The target was a short chain dehydrogenase-like proteobacteria domain-containing protein from Erythrobacter.

Target sequence: MTLAQYHVSDLPEGPLQASAVFFAGHLDAVREAMGKGDLVIVLPPAGPDHTDWRQSLARDLARDAAPTRVNVIGAGDETQCRALIGYLAGAKGVTGHYAQTHD

Starting nanobody, numbered sequentially along the chain: QVQLQESGGGLVQAGGSLRLSCAASGRTVSLLTVGWFRQAPGKEREFVATIRNGRGDTYYTDSVKGRFTISRDNAKNTVYLQMNSLKPDDTAVYYCAASYAYYDDPYDEEYYDYWGQGTQVTVSS

All structures and binding outcomes here are predictions from modeled complexes, not measurements.

The first design, R52H/Y103L/Y114R, was predicted to be highly unfavorable for binding. In the starting nanobody, Arg52 in CDR2 lay against the target's His7. In CDR3, Tyr103 covered target residues Thr2, Leu3 and Ala4, while Tyr114 only grazed the target's Glu32. The variant could not be placed reliably on the target, and no single substitution could be blamed.

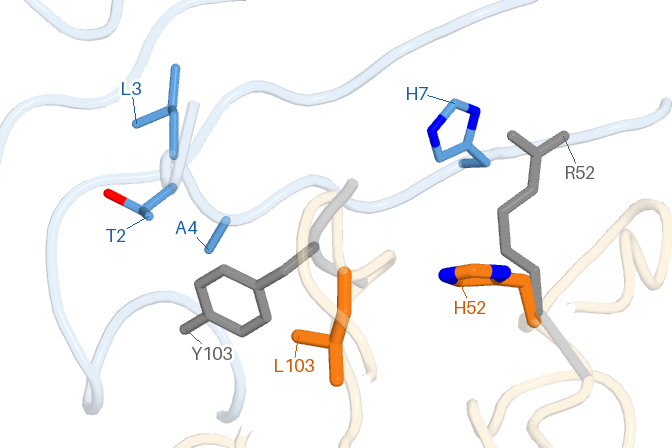
Y103L and R52H laid onto the earlier design's pose near target Thr2, Leu3, Ala4 and His7, with old side chains gray, new ones orange and target residues blue. Dashes in these pictures mark polar contacts in a single prediction; the discussion ignores those that don't recur across predictions.

R52I yielded a binder expected to grip the target less firmly than the parent sequence, still the starting nanobody. Isoleucine made no lasting target contact, and the binder's Tyr100 also lost its packing on target Ala33. The short, branched side chain probably lacked the reach that let arginine lie against the target's His7 ring.

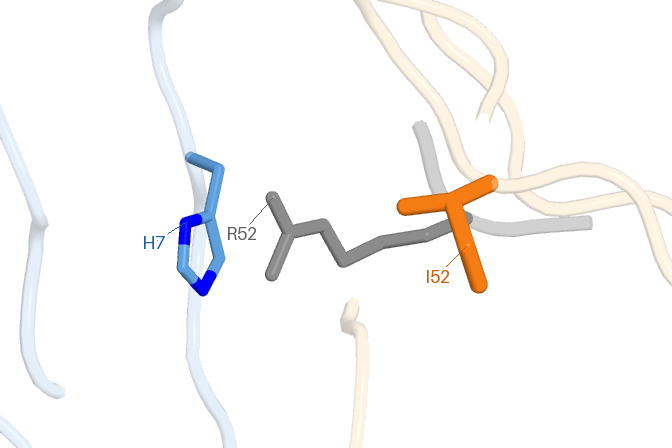
R52I beside target His7.

For R52L/G54K/Y100S, the prediction was sharply reduced binding. The design replaced the arginine next to target His7, added a charge where CDR2 brushed target Ser9, and removed a CDR3 ring that rested on the target's helical Ala29, Glu32 and Ala33. No dependable binding mode emerged. Losing Arg52 plausibly contributed, given the result with isoleucine.

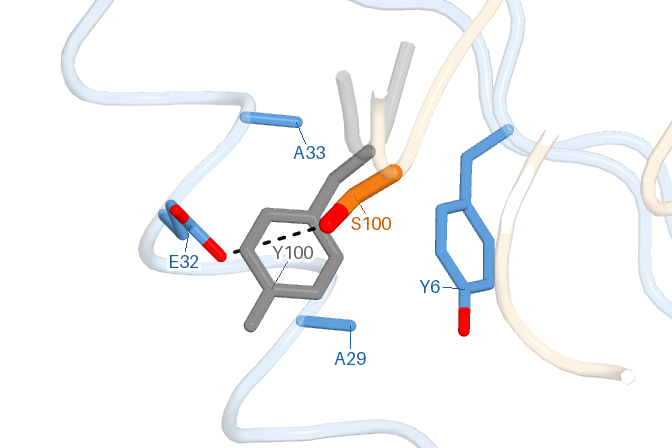
Y100S with target Tyr6, Ala29, Glu32 and Ala33.

The modeled interface of Y102N/Y103N was far worse than that of the parent sequence. The binder's Tyr102 had formed a backbone-to-backbone hydrogen bond with Gln5 in a target strand, while Tyr103 covered the preceding target residues. The variant's placement was uncertain. Asparagine can make the same backbone bond, so lost side-chain surface or altered loop shape seemed the likelier cause.

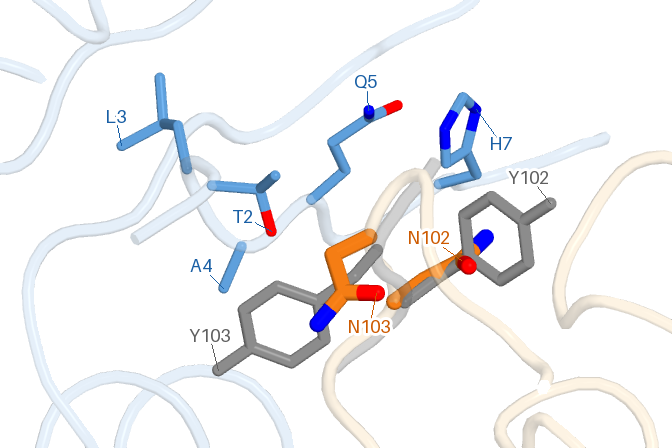
Y102N and Y103N along target Thr2, Leu3, Ala4, Gln5 and His7.

The binder with L31A/Y102D/Y114L was expected to bind much less avidly than the parent sequence, and its position on the target was unresolved. Its Leu31, in CDR1, had only skimmed target Tyr6, Gly25 and His26, and Tyr114 had been similarly peripheral. Suspicion therefore fell on position 102, where aspartate, a poor strand former, may have disturbed the pairing with target Gln5.

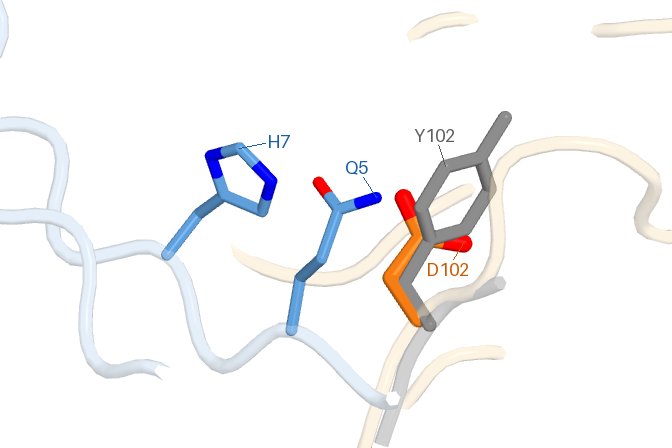
Y102D near target Gln5 and His7.

Following G54E/Y102F, the complex showed essentially unchanged predicted binding. The binder's Phe102 preserved the backbone bond to target Gln5, suggesting that the tyrosine hydroxyl was dispensable. Glu54 gained a hydrogen bond to the backbone of target Ser9, but with no net benefit, the pair was not carried forward.

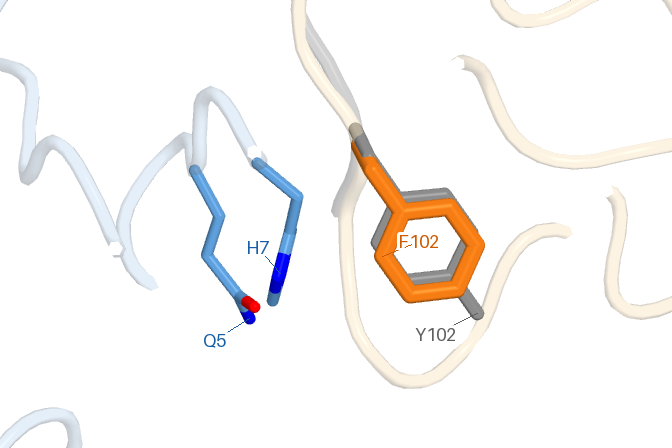
Y102F near target Gln5 and His7.

L31T/A101V had no appreciable predicted effect on binding. In CDR3, Val101 packed against target Ala4 and Gln5, which alanine had scarcely reached, while Thr31 remained marginal near target Tyr6 and His26. The binder's Tyr100 gained a hydrogen bond to target Glu32 but left Ala33. Gains and losses may have canceled, and the parent sequence stayed.

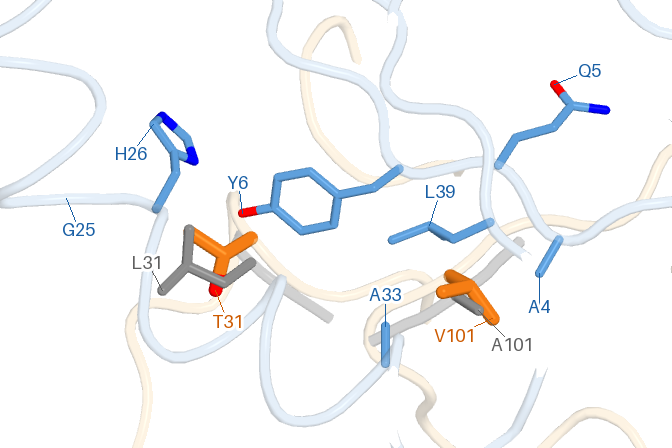
A101V and L31T among target Ala4, Gln5, Tyr6, Gly25, His26 and Ala33.

Y100E/Y102Q gave a binder predicted to hold the target far less firmly than the parent sequence. Two CDR3 rings, one on the target's helix and one at its strand, became flexible polar side chains, and no convincing complex formed. Glu100 may have been repelled by target Glu32, and position 102 had again lost its ring, but these effects were not separated.

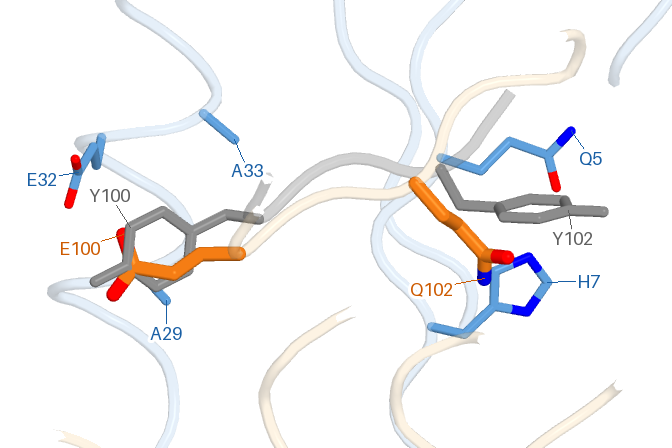
Y100E and Y102Q with target Gln5, His7, Ala29, Glu32 and Ala33.

The prediction for Y102F/Y103A was a steep drop in binding, and the model found no trustworthy arrangement. Since the binder had tolerated Phe102 alongside Glu54, the likely cause was Ala103, whose methyl group could hardly replace a ring spanning target Thr2, Leu3 and Ala4.

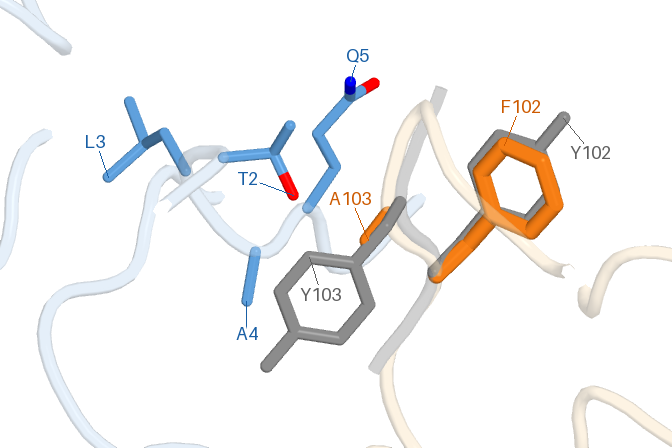
Y102F and Y103A along target Thr2, Leu3, Ala4 and Gln5.

With L31K/A101V, the modeled interface was better than that of the parent sequence. The binder's Lys31 packed against target His26, and Val101 against Ala4, Gln5 and Tyr6. New hydrogen bonds joined binder Arg27 to target Tyr6 and binder Asp105 to target Thr2, while Tyr100 traded target Ala33 for Tyr6. This design differed from L31T/A101V only at position 31, so lysine outperformed threonine, perhaps through its longer reach. It became the parent sequence.

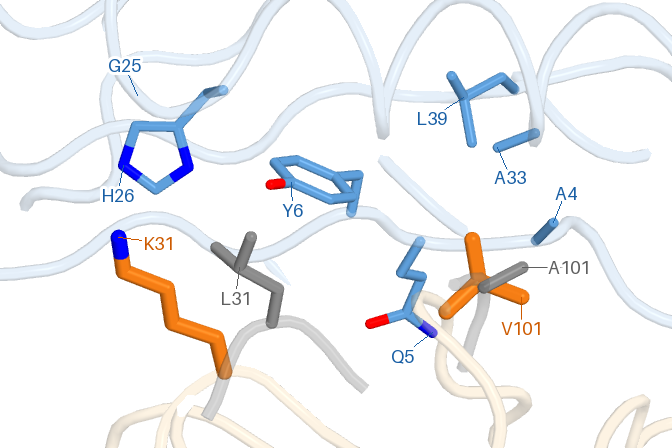
A101V and L31K among target Ala4, Gln5, Tyr6, Gly25, His26 and Ala33.

The binder with R52L/D104E/Y111L was expected to bind far less avidly than this new parent sequence. Leu52 lost touch with target His7, and Leu111 lost tyrosine's faint contact with target Met1 and Thr2. Glu104 lay against target Thr2, giving up aspartate's hydrogen bond to Gln5. The bonds from binder Asn53 to the target's His7 backbone and from Asp105 to Thr2 also vanished. Added packing of Tyr102 on target Gln5 apparently could not offset losses all along this stretch.

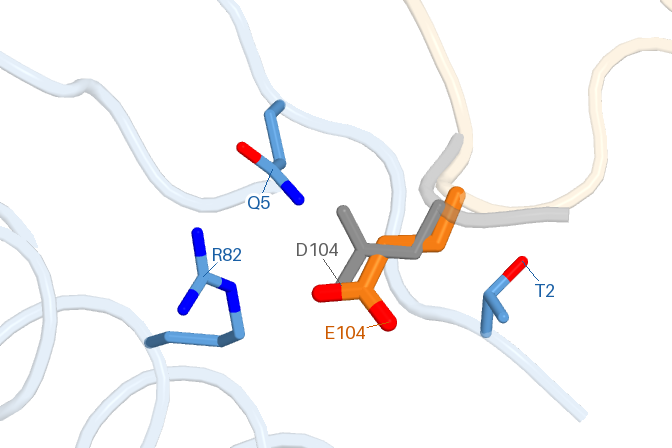
D104E with target Thr2, Gln5 and Arg82.

After N53H/P106F/Y111G, the complex showed improved predicted binding. In CDR2, His53 retained asparagine's hydrogen bond to the target's His7 backbone and added ring packing against Tyr6 and His7. In CDR3, Phe106, like proline, made no persistent contact, and Gly111 only brushed target Met1. The binder's Arg52 gained a hydrogen bond to target His7, Tyr102 packed on Gln5 and Tyr103 reached Met1, although Tyr100 left Tyr6. His53 offered the most direct explanation, but a change in CDR3 shape could also have helped. All three substitutions entered the parent sequence.

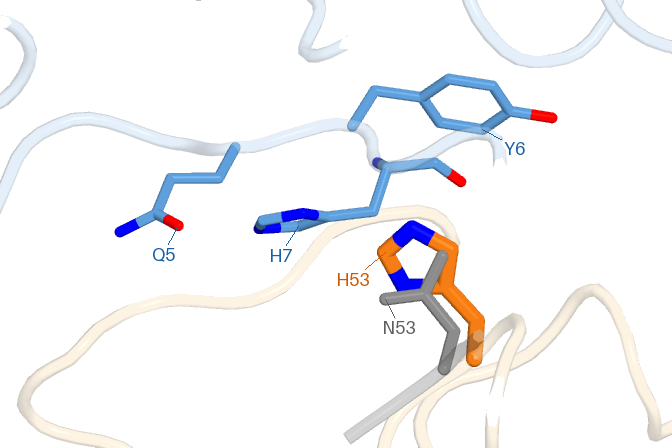
N53H beside target Gln5, Tyr6 and His7.

Y102F, now on its own, was predicted to favor binding. The binder's Phe102 kept the backbone bond to target Gln5 but lost tyrosine's packing on that residue, so the contacts did not explain the gain. Its earlier neutral result had come in another background and together with G54E. Phe102 joined the parent sequence.

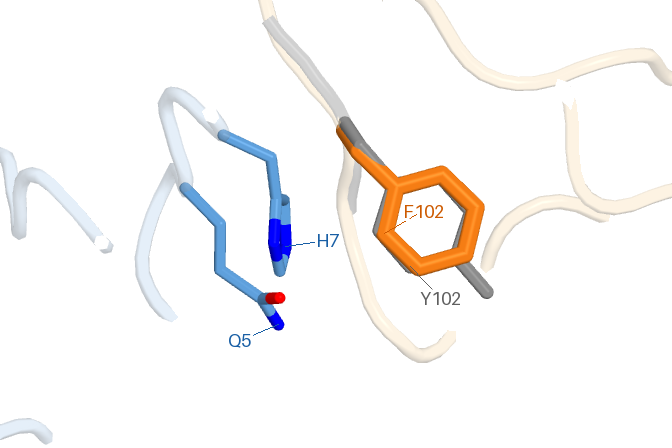
Y102F next to target Gln5 and His7.

D108Y/D113Y produced a binder expected to grip the target much less firmly than the parent sequence. Both CDR3 tyrosines kept the packing of the aspartates they replaced, Tyr108 on target Met1 and Tyr113 on target Lys36. The salt bridge to Lys36, however, was gone. That missing charge pair was the likeliest cause, although Tyr108 may have contributed.

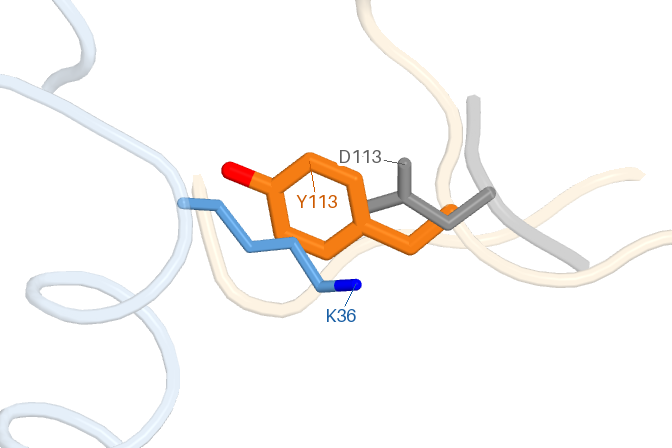
D113Y beside target Lys36.

Y103R was predicted to leave binding about the same, and it was not retained. The binder's Arg103 still packed on target Met1 and Ala4, and it exchanged contact with Leu3 for a hydrogen bond to the Thr2 backbone. Binder Asp105 added a bond from its own backbone to Thr2. A long side chain with a flat, polar tip could apparently stand in for the ring.

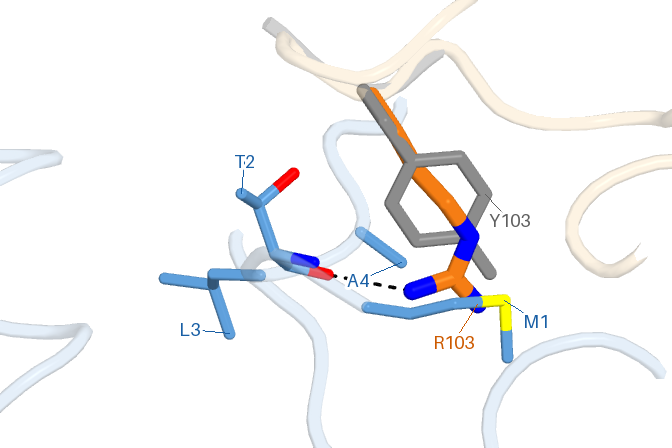
Y103R along target Met1, Thr2, Leu3 and Ala4.

The modeled interface of Y100S/E110D was roughly as good as that of the parent sequence, which remained in place. The binder's Ser100 gave up tyrosine's packing and hydrogen bond with target Glu32 and only grazed Tyr6 and Lys36. Meanwhile, Asp110 settled against target Met1, binder Arg27 formed a salt bridge with Glu32, and Phe102 packed on Gln5. These contacts may have compensated, so Tyr100 was not essential in this background.

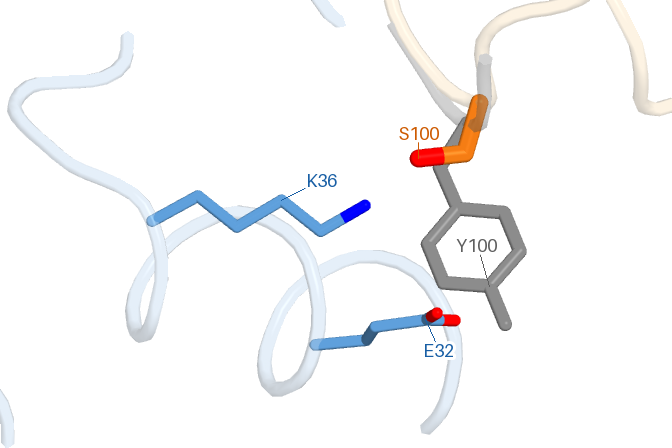
Y100S with target Glu32 and Lys36.

The best design overall carried L31K/N53H/A101V/Y102F/P106F/Y111G. It had a confidently modeled interface and was predicted to bind far better than the starting nanobody.

Final sequence: QVQLQESGGGLVQAGGSLRLSCAASGRTVSKLTVGWFRQAPGKEREFVATIRHGRGDTYYTDSVKGRFTISRDNAKNTVYLQMNSLKPDDTAVYYCAASYVFYDDFYDEEGYDYWGQGTQVTVSS

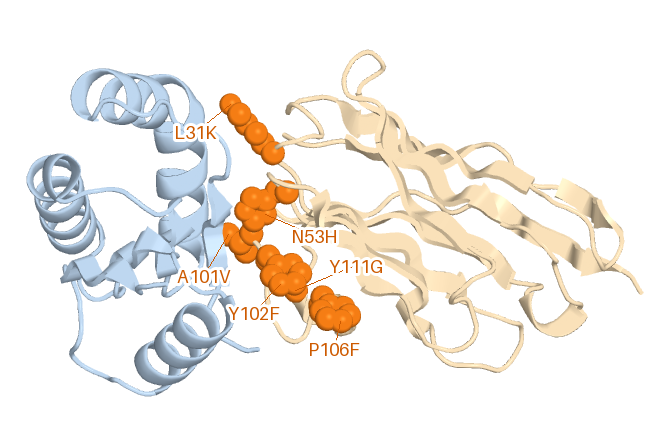
The final complex, with the target pale blue, the binder pale orange and side chains that differ from the start shown as orange spheres.

The predictions favored a binder that followed the target's N-terminal segment from Met1 to His7. In CDR3, this meant valine at 101 against Ala4 and Gln5, an aromatic residue at 102, preferably phenylalanine, with its backbone paired to Gln5, and a large tyrosine or arginine at 103. The binder's Asp104 and Asp105 supplied hydrogen bonds to target Gln5 and Thr2. In CDR2, the favored pair was Arg52 and His53, both engaging target His7.

Around this core, the models favored lysine at binder position 31, which ended up bonded to the target's Gly25 backbone, and aspartate at 113 opposite target Lys36. Binder Arg55 formed a salt bridge with target Glu78 but was never varied, and Tyr100 appeared replaceable. The predictions argued against shorter aliphatic residues at 52 and, less directly because these came in combinations, against nonaromatic residues at 102, smaller side chains at 103 and loss of the negative charge at 113.